Mutating a nanobody against a winged helix-turn-helix regulator

The starting design was a 114-residue nanobody modelled against a winged helix-turn-helix transcriptional regulator from Methanobrevibacter, with all three CDRs and part of its framework touching the target. All structures and binding effects described here were computed, not measured.

Target sequence: MEEKLNKDEIWDLIGFIKISQTRYNTLKALEKDFLMPSEISRRTGIRTSQVSSALQKMKARGLVVCKNEHVRKGRIYMITEKGSMLLDMLDNNI

Starting nanobody: QVQLVETGGGLVQPGGSLRLSCTASGFTFSRYAMTWYRQAPGKQRELVAVINSDGSRTNYTDSVRGRFTISRDNTKNMVYLQMNSLKPEDTAVYYCNVGDDDSWGQGTQVTVSS

Modelled complex:
């Protein structure tokens, strides 16, 4: 079942991302790619522990997913449609 | 609505090859990374391979690395899995999938048996 955002939910998510450069940079790294937390860390310069924390918080909000939840190492993350739409809105001034 | 149709499975002997295809529709295909999963009887569905949106980066689960190759054709909305040096443990139903989606196709059966 597809979940759709209303305006109040959209503004809450915009604030959730804007308050944290770590969350924005982590989400942006996944815009067109799949990445492990260590790869995001390397690309963004953010410590892997901070990246992992941001990923868990964003996953809880439906902005990213883990594609291999059952592994303990080498978890691969991708952006969701909701996350992609949010990035489009944040970057809409391009 | 996301639709994913997998084809190309079959029965092969160990050491054989198969090429799987996935036709995708209902979303902007070229915008998203794509994945292949497989599910063997009695096991959980597992990630096999992943490819980013423009095809420039790929990754594989360790058990298939060096034997399987994921690729995509964004002009045809297709993703592929070339499977070489097949082993009995590769026997499974194979599914393609897009990033965040709970939509799954029927999958395509691959059986590796002597």
């Amino acid at each position: 079942m597809e979940e759709k955002l209303n305006k109040d939910e959209i503004w809450d998510l915009i604030g959730f991302i804007k308050i944290s450069q770590t969350r924005y940079n982590t989400l942006k790294a996944l815009e067109k790619d799949f990445l492990m937390p260590s790869e995001i860390s390397r690309r963004t310069g953010i410590r892997t522990s901070q990246v992992s924390s941001a990923l868990q918080k964003m996953k809880a909000r439906g902005l990213v997913v883990c594609k291999n939840e059952h592994v303990r190492k080498g978890r691969i993350y991708m952006i969701t449609e909701k996350g992609s739409m949010l990035l489009d809105m944040l970057d809409n001034n391009i | 609505q996301v639709q994913l149709v997998e084809t190309g499975g079959g029965l092969v002997q160990p050491g054989g090859s198969l090429r799987l295809s996935c036709t995708a529709s209902g979303f902007t295909f070229s915008r998203y990374a794509m994945t292949w999963y497989r599910q063997a009887p009695g096991k959980q569905r597992e990630l096999v391979a992943v490819i980013n949106s423009d095809g420039s980066r790929t990754n594989y689960t360790d058990s298939v690395r060096g034997r399987f190759t994921i690729s995509r054709d964004n002009t045809k909305n297709m993703v592929y899995l070339q499977m070489n040096s097949l082993k009995p443990e590769d026997t499974a139903v194979y599914y393609c999938n897009v990033g965040d989606d709970d939509s799954w196709g029927q999958g395509t059966q691959v059986t590796v048996s002597s």

Residues are numbered sequentially along each chain, without an antibody numbering scheme. In CDR1, R31 formed a salt bridge with target D88 and a hydrogen bond to target S84, against which Y32 also rested. In CDR2, N52, S53, R57 and N59 gathered around the target loop of K32, D33 and F34. Nanobody A33, T35 and V50 covered target M78, while nanobody Y37 and N97 hydrogen-bonded to target K67. This design was the first template, the best design so far, from which each variant was made and against which it was judged.

The first variant, D101L in CDR3, came out behind in the prediction. The aspartate had no steady contact with the target, and the leucine variant could not be placed reliably, so contacts did not explain the loss.

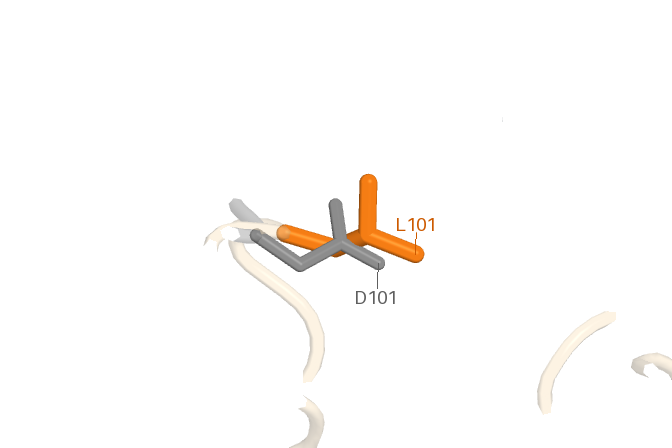
Close-up of D101L, with the old side chain gray and the new one orange; target residues, blue in these views, are too distant to appear. Only one of the repeated predictions is pictured each time, with dashes for its possible hydrogen bonds; only those that persist from model to model count as bonds in the text.

N52D in CDR2 brought a large predicted loss. The asparagine had rested against target D33 and F34, and no dependable binding arrangement emerged without it. A negative charge beside D33 may have been repelled.

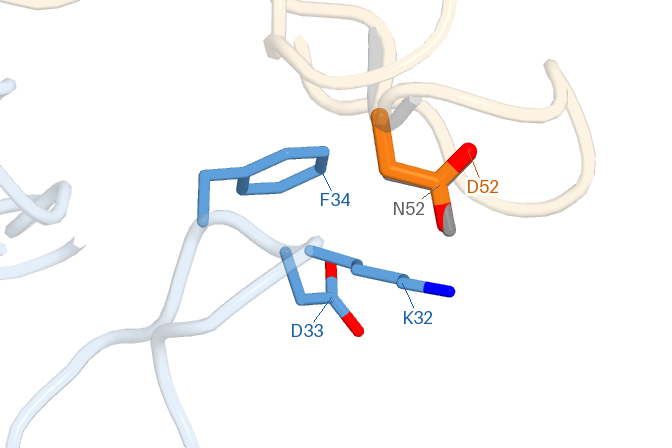
N52D laid onto the template's pose, beside target K32, D33 and F34.

The opposite charge, N52R, was also strongly disfavored by the calculation, and again the complex was uncertain. Repulsion from target D33 could not explain both results, which suggested that this site needed the size and neutral amide of asparagine.

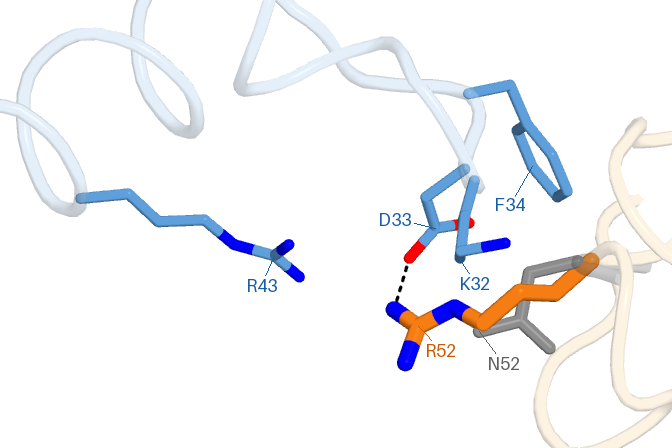
N52R with target K32, D33, F34 and R43.

With D102K in CDR3, predicted affinity increased, and the variant became the template. Neither side chain touched the target consistently. The new model did show a salt bridge from nanobody D101 to target K67, so reversing one charge in a run of three aspartates may have helped by repositioning the loop.

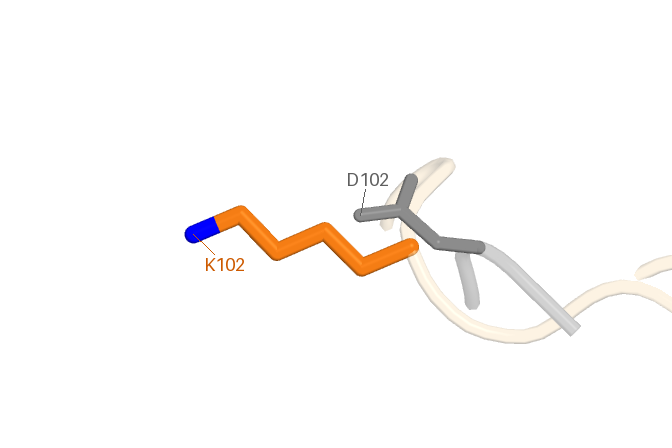
D102K, with no target residue near enough to be drawn.

The CDR3 variant G99D was predicted to bind much more weakly. The glycine backbone had hydrogen-bonded to target K67, whereas the aspartate only grazed K67 and M78. Nanobody R31 also lost its hydrogen bond to target S84, and D101 its salt bridge. Adding a side chain here apparently disturbed the wider fit.

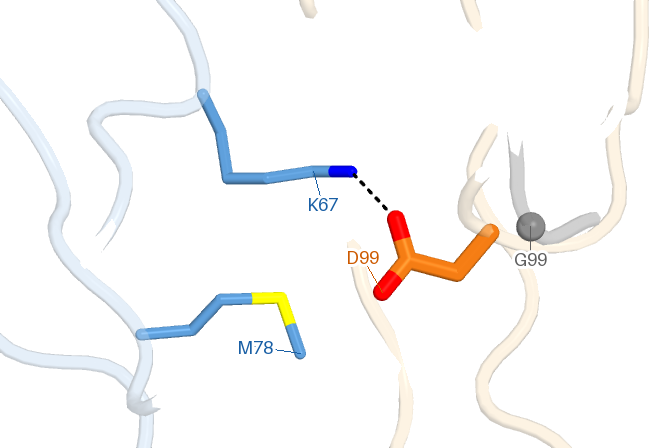
G99D near target K67 and M78, with the old nanobody laid onto the new pose.

D101L, tried again with K102 now present, came out ahead in the prediction and was carried forward. It exchanged the salt bridge for packing against target V65 and K67, whose hydrocarbon portions plausibly suited leucine. The same mutation had thus given opposite results on templates that differed by one neighboring residue.

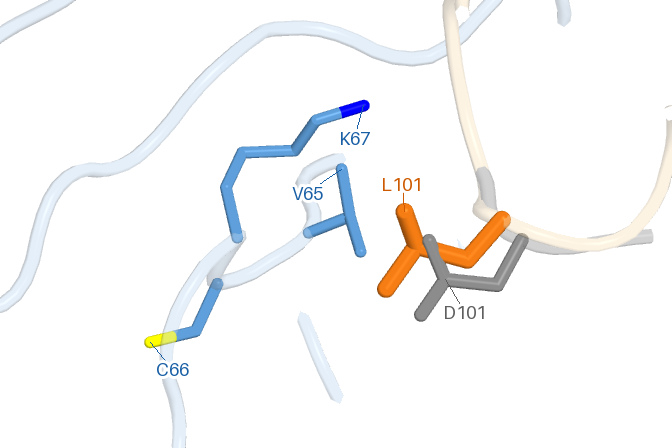
D101L beside target V65, C66 and K67.

Combining I51E in CDR2 with G99T sharply decreased predicted affinity. Nanobody I51 had only brushed target F34, while G99 had supplied its backbone bond to target K67. The variant had no reliable placement, and neither mutation could be blamed separately.

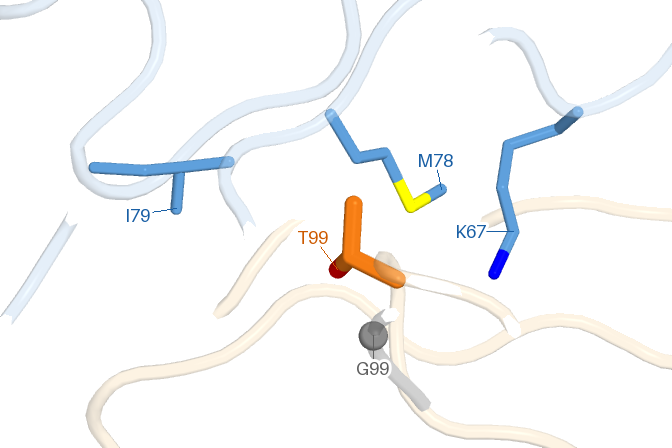
G99T laid onto the template's pose, near target K67, M78 and I79.

D100S in CDR3 gave a predicted loss. Both residues made only glancing contact with target V65 and T80, and serine also skimmed target K67. These marginal contacts offered no clear explanation.

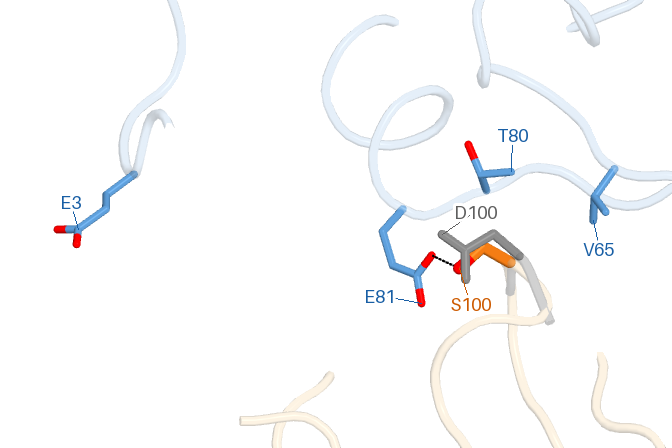
D100S with target E3, V65, T80 and E81.

The pair Y32F and S53A was favored by the calculation, and both entered the template. Phenylalanine kept the tyrosine's contacts with target I79 and S84 and added packing against E81, perhaps because the ring settled better without its hydroxyl. Alanine gave up the serine side chain's hydrogen bond to the backbone of target K32, but retained the packing and the bond between the two backbones. This variant alone could not separate the two contributions.

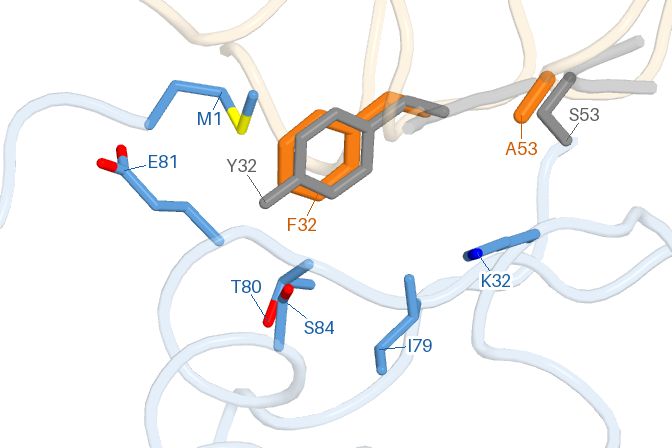
Y32F and S53A with target K32, I79, E81 and S84 among the surrounding residues.

L101F came out behind in the prediction. In the current template the leucine no longer made steady contact, whereas phenylalanine lay against target K67. The added contact did not account for the outcome, a reminder that touching more of the target need not improve a design.

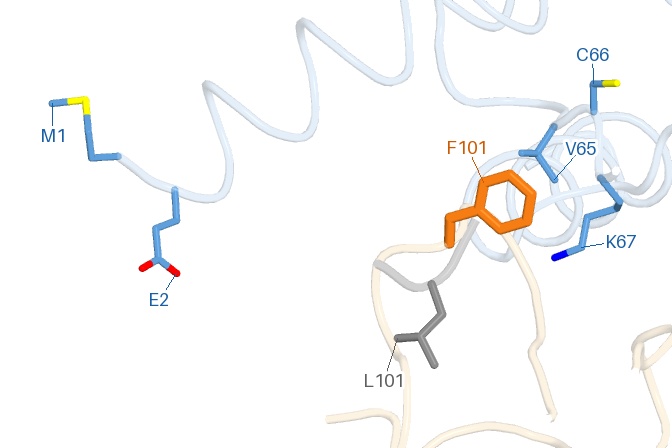
L101F near target M1, E2, V65, C66 and K67.

A large predicted loss followed S103L in CDR3. Neither residue held a steady contact, but nanobody T35 and V50 both lost their packing against target M78. The larger, hydrophobic side chain probably acted indirectly, by shifting how the nanobody sat.

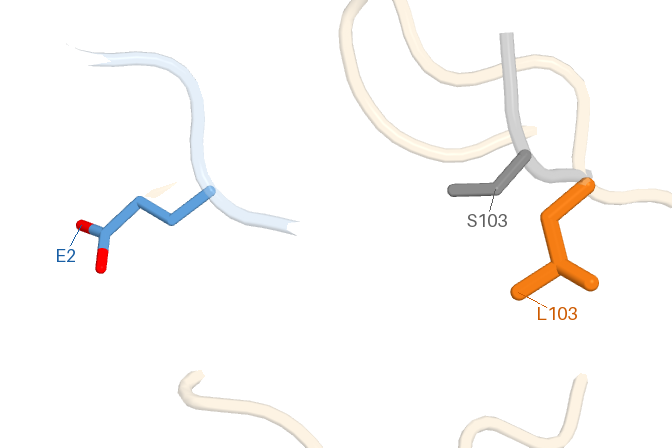
S103L with target E2.

N52I was predicted to bind far more weakly. Isoleucine still lay against target D33 and F34, but nanobody A53 lost both its backbone bond and its packing with target K32, and nanobody R57 lost its salt bridge to target E39. Since acidic, basic and hydrophobic replacements had all fared badly, asparagine seemed to be needed to seat CDR2 on this loop.

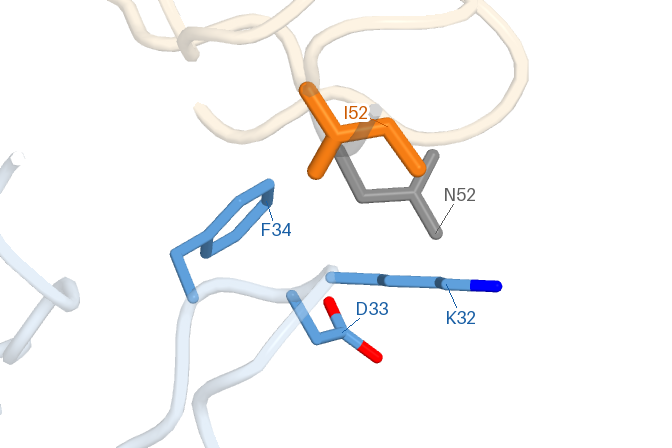
N52I beside target K32, D33 and F34.

Predicted affinity decreased with R57K and G99M together. Lysine preserved the salt bridges to target D33 and E39 and the contacts with F34, and remained near the like charge of target R43, but no longer packed against D33. Methionine kept the backbone bond to target K67 and reached target E81. Either mutation could have caused the loss.

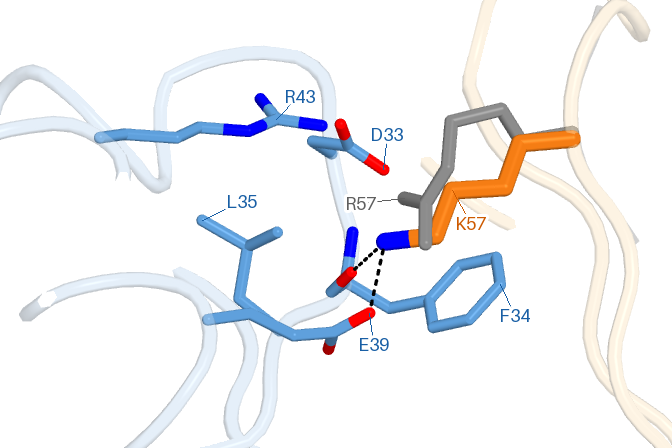
R57K among target D33, F34, L35, E39 and R43.

A53G left predicted affinity about the same and was not kept. Glycine retained the backbone bond to target K32 but lost the packing there. Elsewhere, nanobody A33 gained contact with target F34, while nanobody R57 stopped packing against target D33, changes that may have offset each other.

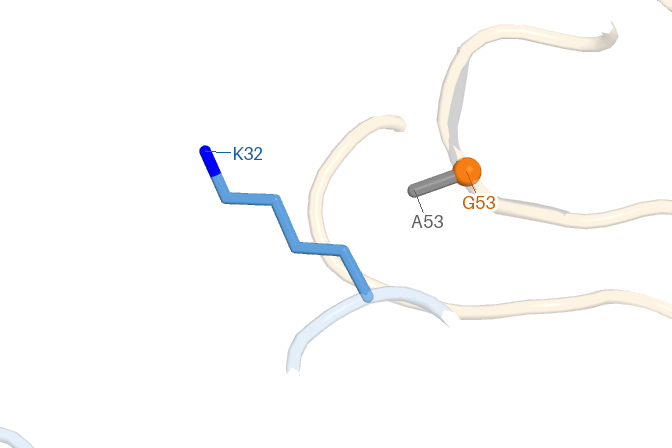
A53G beside target K32.

The reversion A53S also made little difference to the prediction, so alanine stayed. Serine restored its extra hydrogen bond to the backbone of target K32 without evident benefit. This pointed to Y32F as the source of the earlier paired gain.

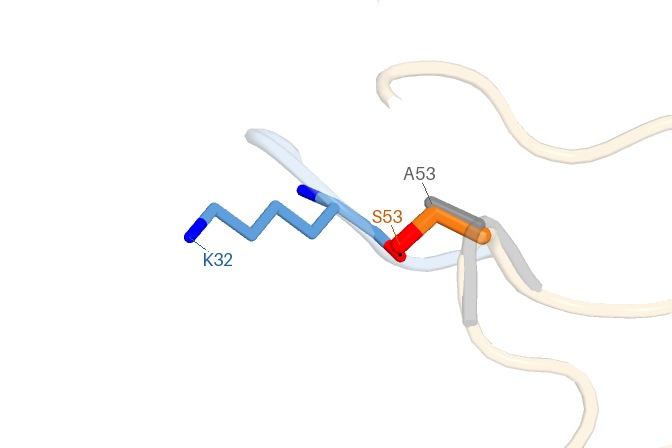
A53S beside target K32.

V50A in CDR2 with V98M in CDR3 came out about level in the prediction, and the template was unchanged. Alanine kept contact with target F34 but lost M78, while methionine packed against target E81, where valine had only grazed target K67. Nanobody L47 gained contact with target I76, and G99 lost its backbone bond. The effects may have cancelled, though neither mutation was tested alone.

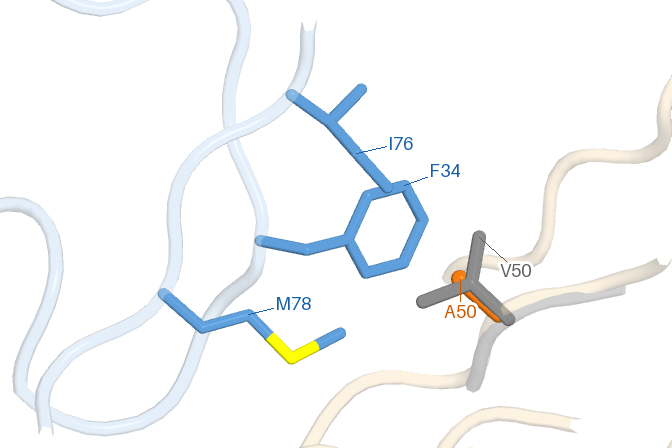
V50A with target F34, I76 and M78.

The best design overall carried Y32F, S53A, D101L and D102K. Its interface was modelled with confidence, and it was predicted to bind much more tightly than the starting nanobody.

Final nanobody: QVQLVETGGGLVQPGGSLRLSCTASGFTFSRFAMTWYRQAPGKQRELVAVINADGSRTNYTDSVRGRFTISRDNTKNMVYLQMNSLKPEDTAVYYCNVGDLKSWGQGTQVTVSS

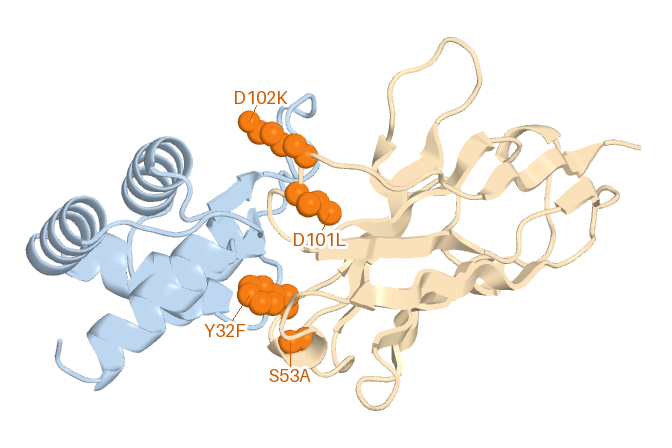
The final complex, with the target pale blue, the nanobody pale orange and the mutated side chains as orange spheres.

The predictions favored a binder that held the target's K32 to F34 loop with CDR2. That meant asparagine at nanobody position 52, a small residue at 53 whose backbone bonded to target K32, and a positive side chain at 57, arginine in the best design, facing target D33 and E39. In CDR1 they favored phenylalanine at 32 against target I79, E81 and S84, alongside R31 paired with target D88. Nanobody A33, T35 and V50 covered target M78, while Y37, N97 and the G99 backbone hydrogen-bonded to target K67.

In CDR3, the calculation preferred lysine at 102 and, once that was present, leucine at 101, although neither made steady contact in the final model. The changes to avoid, on these predictions, were replacing N52, exchanging D100 for serine, and placing phenylalanine at 101 or leucine at 103. Glycine was the safest choice at 99, since every variant with a side chain there came out behind, although only aspartate was tested alone.